The binder covers a surface of a Streptomyces glyoxalase made of β-strands, neighbouring loops and the enzyme's C-terminal tail. It is a nanobody, and reaches this surface mainly through its CDR2 and CDR3 loops. All structures and binding effects here are model predictions, so experiments might show something different.

Target sequence: MVRVKSSASLRLSMRTTGGRLLRSAGLVSRGPGADDDVASPDPKEHRMAIESVSPYLRYDDADAALDWMERVLGFTGAVRWRDDSGRTFEADIYAGPAKIGVSGGGMSDDGKNAILIVHVDDVDAHFEQVRAAADTEVAPPMDQPYGPRTFTITDPWGYQWNFWQGEATPPE

Starting nanobody: QLQLVESGGGLVQAGGSMRLSCAASGSISGKVMGWHRQAPGKQRELVAAIYRDGTTYDDSVKGRFTISRDNTKNTVYLQMNSLKVEDTAVYYCARSGGLYDLTDYWGQGTQVTVSS

In silico complex, binder last:
Amino acid sequence: MVRVKSSASLRLSMRTTGGRLLRSAGLVSRGPGADDDVASPDPKEHRMAIESVSPYLRYDDADAALDWMERVLGFTGAVRWRDDSGRTFEADIYAGPAKIGVSGGGMSDDGKNAILIVHVDDVDAHFEQVRAAADTEVAPPMDQPYGPRTFTITDPWGYQWNFWQGEATPPE
Amino acid sequence: QLQLVESGGGLVQAGGSMRLSCAASGSISGKVMGWHRQAPGKQRELVAAIYRDGTTYDDSVKGRFTISRDNTKNTVYLQMNSLKVEDTAVYYCARSGGLYDLTDYWGQGTQVTVSS
Repeated sequence: MVRVKSSASLRLSMRTTGGRLLRSAGLVSRGPGADDDVASPDPKEHRMAIESVSPYLRYDDADAALDWMERVLGFTGAVRWRDDSGRTFEADIYAGPAKIGVSGGGMSDDGKNAILIVHVDDVDAHFEQVRAAADTEVAPPMDQPYGPRTFTITDPWGYQWNFWQGEATPPE
Repeated sequence: QLQLVESGGGLVQAGGSMRLSCAASGSISGKVMGWHRQAPGKQRELVAAIYRDGTTYDDSVKGRFTISRDNTKNTVYLQMNSLKVEDTAVYYCARSGGLYDLTDYWGQGTQVTVSS
């Protein structure tokens, strides 16, 4: 049985609530009848590009998992961040060009030990589309103290999709 | 197993101040730490989080609450000033297991009640 620990390790950060955002609409008028043309010609240029997808996997013993991936799967390029005891608590490793994140923070007791990180150029735009289509409430994006702005949605089958914009500050 | 123990909650008059503490049984260095709260009938929500020198606050507490930590004591603090009745909630400390905040290490919570 897999269950998302709802508010568990995920955080809602400061919401950008300034109430109404200071949007730019409204001021512009386009002359009468100028309805436009708004043919947006290139969807990739306008703010919703998906840049990559990276799995992020939890392990009780990240060093053992990374060693196994290197030996058995041929993955390379590991960068390991270690705690005071010398154990890896965070790492990246590469399957060819694909980045795989690895946590040594322990496997979750809800059984959800993989998350899919969807790297996007405009997380707020993705959120608005996702919120409009989703059957459940989705918490809005928040600025994470480690750098990126993110939101997460759990699909009806229990997989977590974490959309994020920007880069994390690596552990020290 | 990591344990988080909150303390410092209680009853306070609106406009007052209170400081919560969260003692961790293991290292918090390099980890994302946070405070969440759950008011009666509401979902638990993030109040503040800290990672290294970076902090994040819910808009409803910006300017009034300050999260900080002392890595040598494995302790995280939430200084709450200018308290309002709507800040009444059970406050929970949380720590991530990795950088992307995937773990669910939670404390048992401490009640904060703000009276008018």

Numbering is sequential along each chain, with no antibody scheme. Target residues are marked as such, and all others belong to the binder. Each mutant is made from the current lead, initially the starting nanobody.

Q: Ala49 in CDR2 rests against target Pro145. Does predicted binding drop with Ala49→Gly?

A: No, it holds about steady, and the current lead is kept. Glycine only grazes the proline. In the shifted pose Thr56 meets target Gln144 while Arg52 stops packing against target Glu172, so gains and losses may cancel.

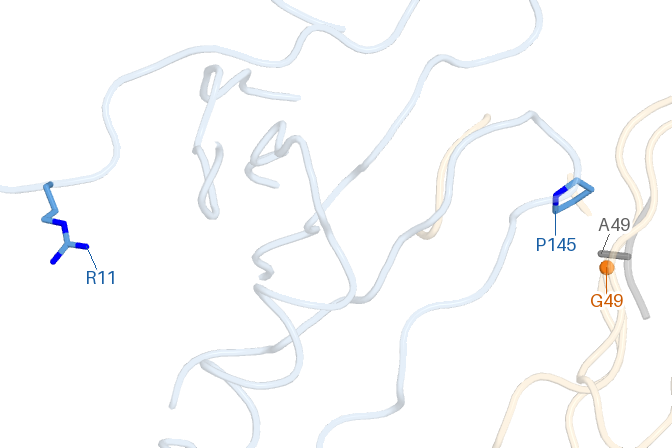
Ala49→Gly near target Arg11 and Pro145, with the old side chain gray, the new one orange and target residues blue. Only one of the repeated predictions is pictured each time, with dashes for its possible hydrogen bonds; some don't hold up in repeat predictions, and the text doesn't count them.

Q: Ala49→Glu/Asp101→Tyr changes the same alanine and a CDR3 aspartate that brushes target Tyr146. Does this mutant gain or lose affinity?

A: It loses a great deal of predicted affinity and cannot be placed reliably on the target. A charge beside target Pro145 or a bulky ring in CDR3 could be responsible, but their effects cannot be separated.

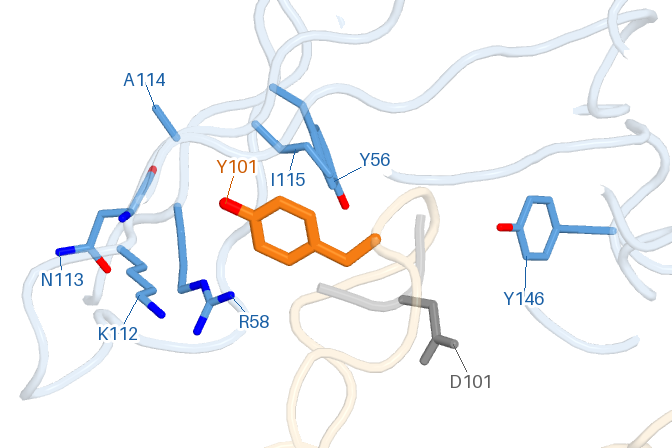
Asp101→Tyr, with target residues including Tyr56, Arg58, Ile115 and Tyr146.

Q: Tyr105 in CDR3 hydrogen-bonds to the backbone of target Gly105. Would Tyr105→Asp bind less well than the current lead?

A: Yes, it is predicted to bind less well, and its pose is uncertain. The short, acidic aspartate may be unable to replace tyrosine's bond to that loop.

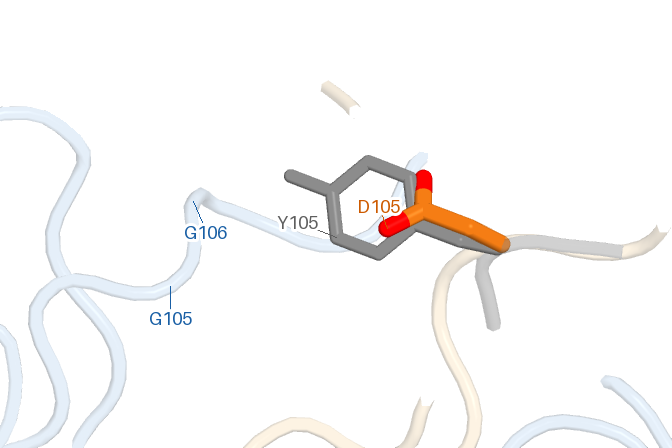
Tyr105→Asp laid onto the earlier design's pose, beside target Gly105 and Gly106.

Q: Asp104 in CDR3 forms a salt bridge with target Arg58 but also lies near the like charge of target Asp110. Suppose Asp104→Leu is introduced: what happens to binding?

A: It is predicted to improve, and this mutant becomes the current lead. Leucine settles against target Ser108 and the pose shifts. The Gly98 backbone now bonds to target Ser103, Tyr100 meets target Glu90, and Asp101 meets target Ile115. Relief from charge repulsion and a better seated CDR3 probably outweigh the lost salt bridge.

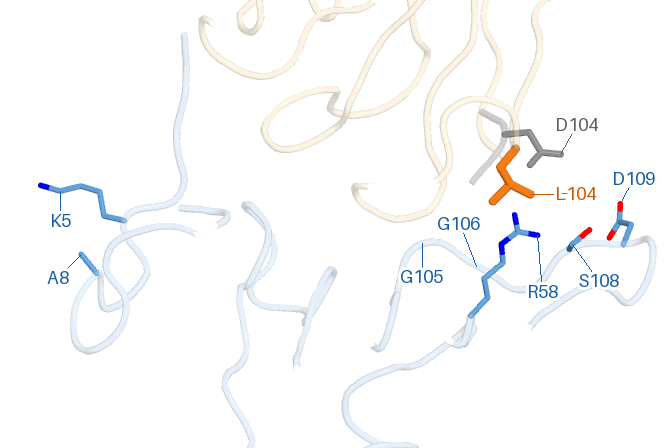
Asp104→Leu, with target residues including Arg58, Gly106 and Ser108.

Q: Lys31 in CDR1 now only skims target Phe89. How should Lys31→Val rank against the current lead?

A: Below it in predicted binding. Valine finds no lasting contact, and the shifted binder loses Gly98's bond to target Ser103 and Tyr100's contact with target Ala168. The lysine may help position CDR3 despite touching so little itself.

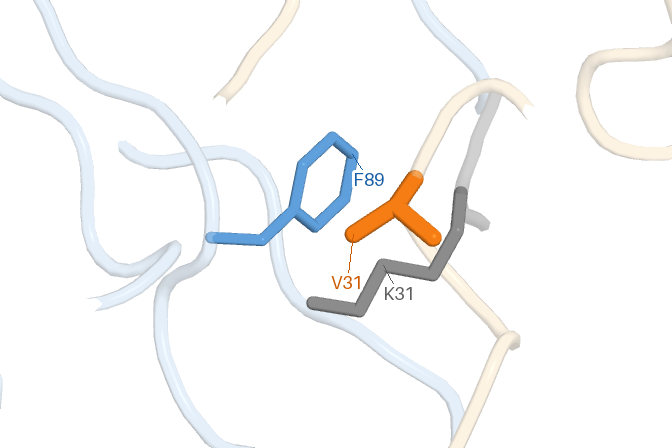
Lys31→Val beside target Phe89.

Q: In CDR2, Gly54 lightly touches target Pro145, and Asp58 lightly touches target Met142. Does binding drop with Gly54→Arg/Asp58→Trp?

A: No, predicted binding climbs sharply, and both substitutions join Leu104 in the current lead. Arg54 lies against target Pro145 and Thr169, hydrogen-bonding to the proline's backbone and to the threonine. With a shift in pose, Thr56 gains packing against target Asp143 and Gln144. Trp58 only brushes target Pro140 and Met142. Arginine's reach and hydrogen-bond donors offer a plausible explanation, though neither substitution is tested alone.

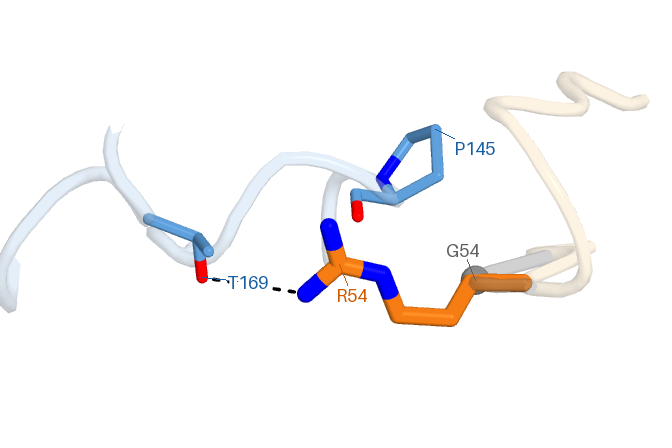
Gly54→Arg with target Pro145 and Thr169.

Q: Gly98 in CDR3 bonds through its backbone to target Ser103. Does Gly98→Ser gain or lose affinity?

A: It loses heavily in the prediction. Serine presses against target Ser103 in place of that bond, and Leu104 loses its packing against target Arg58. The loop probably needs glycine's small size or flexibility to lie properly against this strand.

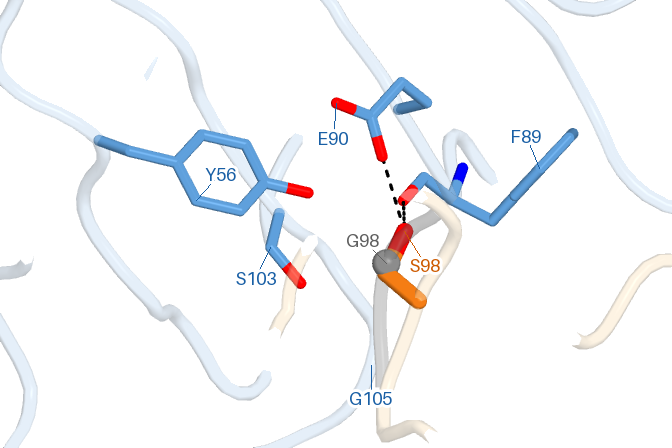
Gly98→Ser, with target residues including Phe89, Glu90 and Ser103.

Q: Thr56 in CDR2 lies along target Asp143, Gln144 and Pro145, bonding to the aspartate's backbone, while Tyr105 bonds to target Gly105. Would Thr56→Lys/Tyr105→Met bind less well?

A: Yes, far less well as modelled, and in a different pose. Lysine reaches instead to target Thr169 and Pro171, and methionine has no stable partner. Losing bonds to the target backbone from both loops probably unseats the binder.

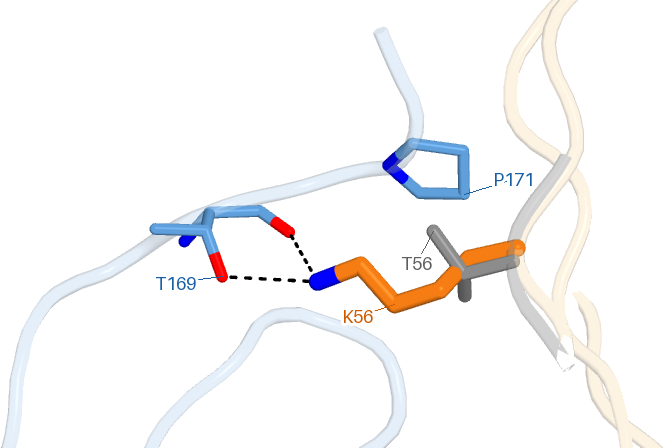
Thr56→Lys near target Thr169 and Pro171, with the old binder laid onto the new pose.

Q: Leu104 nestles against target Arg58, Gly106 and Ser108, next to Tyr105's bond with target Gly105. What would Leu104→Trp/Tyr105→Arg do to binding?

A: It is expected to weaken. Arginine keeps the backbone bond, but tryptophan makes no consistent contact, perhaps being too large for the site. The shifted binder gains CDR1 contacts with target Asp83 and Asp84, yet loses the backbone bonds from Gly98 to target Ser103 and from Leu99 to target Tyr56.

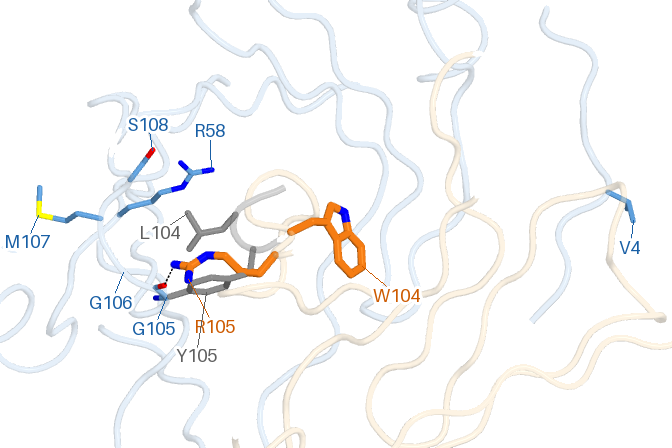
Leu104→Trp/Tyr105→Arg, with target residues including Arg58, Gly105 and Ser108.

Q: Tyr57 and Trp58 in CDR2 both graze target Met142, and Trp58 also grazes target Pro140. Where does Tyr57→Arg/Trp58→Tyr rank?

A: About level in predicted binding, so the current lead stays. Arg57 remains peripheral, Tyr58 rests on target Pro140, and Asp59 gains a salt bridge with target Arg149, while Arg54 stops packing against target Thr169. The exchange appears roughly even.

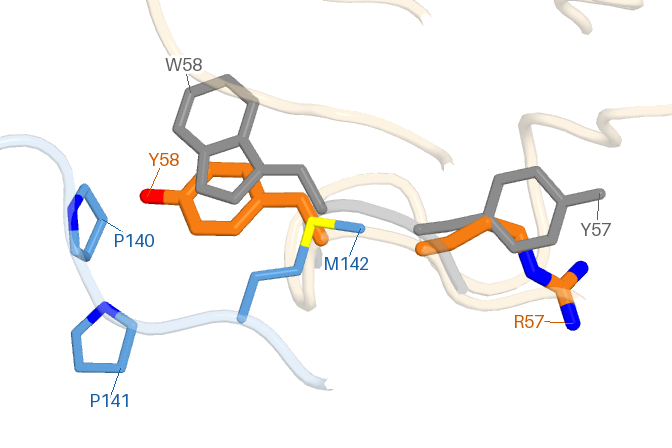
Tyr57→Arg/Trp58→Tyr beside target Pro140, Pro141 and Met142.

Q: Ser29 in CDR1 makes glancing contact with target Asp84. Does binding drop with Ser29→His?

A: Yes, computed binding drops steeply. Histidine touches the aspartate just as lightly, but the pose shifts, parting Thr56 from target Gln144 and Leu104 from target Ser108. The local contacts do not explain so large a loss.

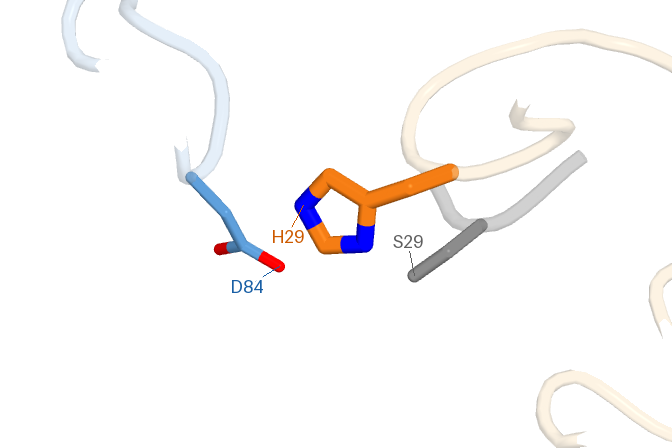
Ser29→His beside target Asp84.

Q: In CDR3, Gly98 bonds to target Ser103, and Thr103 bonds to target Arg58 and Gln160. Does Gly98→Ser/Thr103→Arg gain or lose affinity?

A: It loses predicted affinity. Serine bonds to target Phe89 and Glu90, and arginine to the backbone of target Gly106 and Met107. However, Leu99 and Tyr100 both lose their backbone bonds to target Tyr56. The new bonds seem a poor trade for the original seating of CDR3.

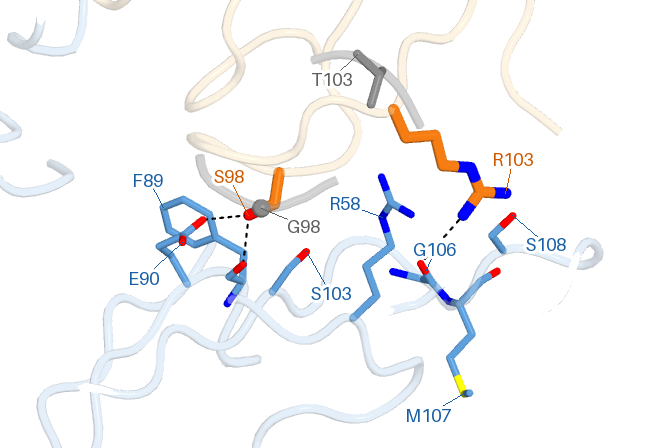
Gly98→Ser/Thr103→Arg, with target residues including Arg58, Glu90, Ser103 and Met107.

Q: Arg52 in CDR2 lies against target Glu172, and Thr103 links target Arg58 and Gln160. Would Arg52→Asn/Thr103→Arg bind less well?

A: Yes, the prediction is much weaker binding. Asparagine scarcely reaches the target's tail. Arg103 bonds to the backbone of target Gly105 and Gly106 but sits near target Arg58, and the bonds from Gly98 to target Ser103 and from Leu99 to target Tyr56 disappear. Repulsion between the arginines and a looser hold on the acidic tail may both contribute.

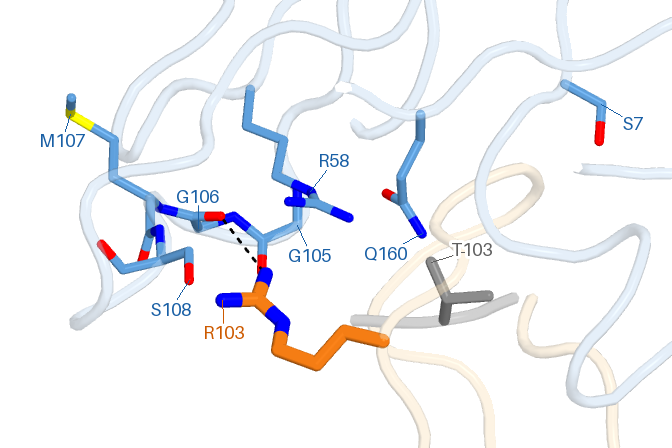
Thr103→Arg, with target residues including Arg58, Gly105, Gly106 and Gln160.

Q: Tyr57 brushes target Met142, and Leu104 sits against target Arg58, Gly106 and Ser108. Suppose Tyr57→Ile/Leu104→Glu is introduced: what happens?

A: Modelled binding weakens greatly. Neither new side chain holds a contact, and CDR2 shifts, gaining packing against target Pro171 but losing some with target Gln144, Pro145 and Glu172. Together with the earlier aspartate, this suggests that position 104 disfavors an acid, although Ile57 may share the blame.

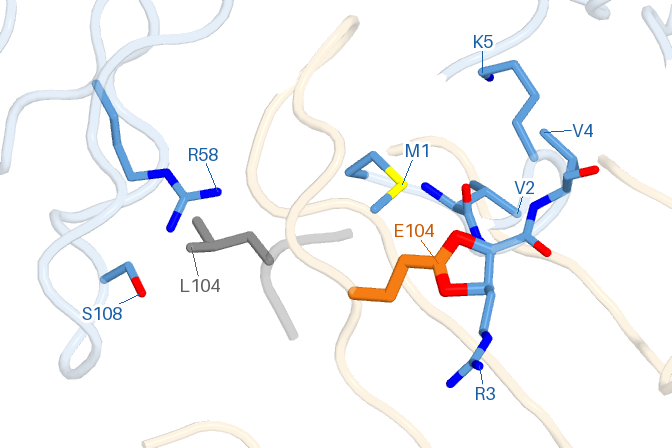
Leu104→Glu, with target residues including Lys5, Arg58 and Ser108.

Q: Lys31 still only skims target Phe89. How does Lys31→Val rank now that the current lead carries Arg54 and Trp58?

A: Far below it in predicted binding, with no dependable pose. Valine thus does poorly in both backgrounds. Its branched side chain may alter the shape of CDR1, but the contacts leave the cause open.

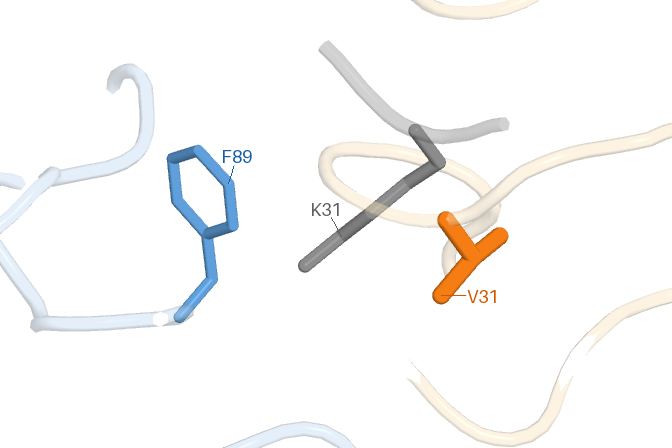
Lys31→Val with target Phe89.

Q: Asp101 forms a salt bridge with target Arg58 and rests on target Ile115, while Tyr105 bonds to target Gly105. Does binding drop with Asp101→Ser/Tyr105→Leu?

A: Yes, it is predicted to drop. Ser101 bonds through its backbone to target Tyr146 instead, and leucine finds no steady partner. Some contacts form elsewhere, but Gly98 loses its bond to target Ser103 and Leu99 its bond to target Tyr56. The original polar side chains probably help hold CDR3 in place.

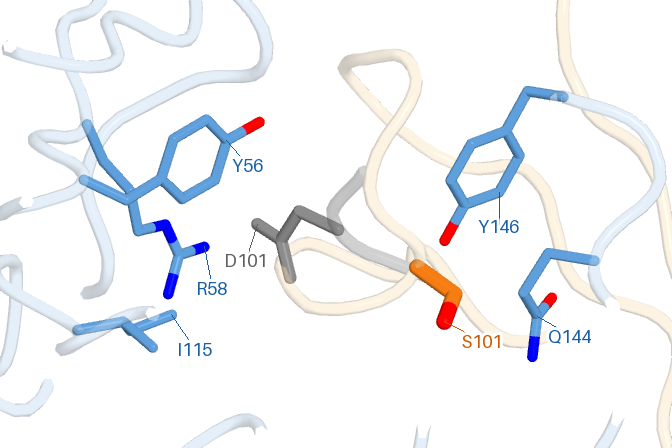
Asp101→Ser, with target residues including Arg58, Ile115 and Tyr146.

Q: Arg52 touches target Glu172, and Leu104 touches target Arg58, Gly106 and Ser108. Does Arg52→Gly/Leu104→Pro gain or lose affinity?

A: It loses a large amount of predicted affinity. Glycine lets go of the tail, and proline keeps only the contact with target Arg58. Gly97 gains a backbone bond to target Gly105, but the bonds from Leu99 to target Tyr56 and from Thr103 to target Gln160 are gone. Reduced packing and proline's rigid backbone are both plausible causes.

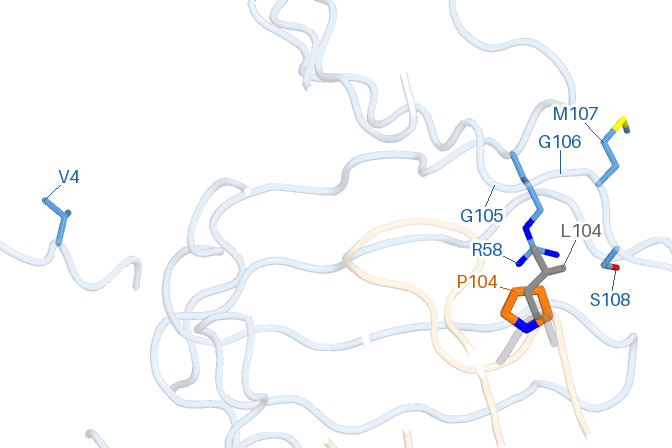
Leu104→Pro, with target residues including Arg58, Gly105 and Ser108.

The best design overall carries Gly54→Arg/Asp58→Trp/Asp104→Leu and is predicted to bind far better than the starting nanobody, with a confidently modelled interface.

Final sequence: QLQLVESGGGLVQAGGSMRLSCAASGSISGKVMGWHRQAPGKQRELVAAIYRDRTTYWDSVKGRFTISRDNTKNTVYLQMNSLKVEDTAVYYCARSGGLYDLTLYWGQGTQVTVSS

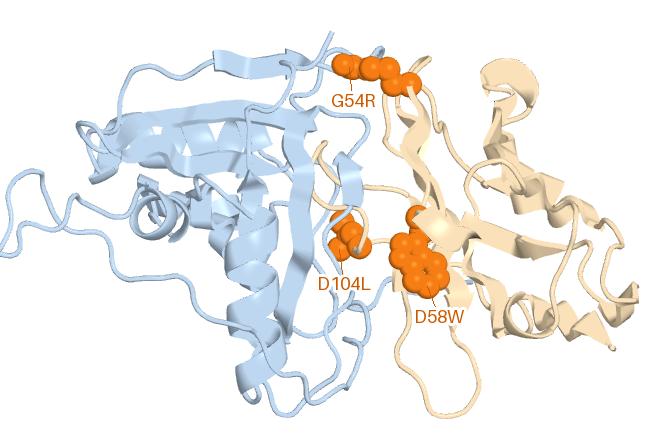
The final complex, with the target pale blue, the binder pale orange and side chains that differ from the start as orange spheres.

For this target, the predictions favor a CDR3 seated closely on the strands. Leu99 and Tyr100 supply hydrophobic and aromatic packing around target Tyr56, Glu90, Tyr146 and Trp164, and glycine at 98 allows a backbone bond to target Ser103. Short polar side chains, Asp101 and Thr103, engage target Arg58, while Tyr105 bonds to the nearby loop. At 104, a medium-sized nonpolar leucine is preferred to aspartate, even at the cost of a salt bridge.

In CDR2, they favor surrounding target Pro145 with aromatic Tyr51, a long hydrogen-bond donor at 54 (tested only alongside Trp58) and compact Thr56, while Arg52 reaches the acidic end of the tail. Glycine at 49 and the Arg57/Tyr58 pair appear tolerated.

The predictions argue against serine at 98, acids at 104 or 105, and histidine at 29 or valine at 31, however slight those CDR1 contacts look. Arginine at 103 and tryptophan or proline at 104 also look unfavorable, though only paired substitutions test them. Above all, they favor preserving CDR3's backbone bonds to target Tyr56 and Ser103 over adding new contacts that displace them.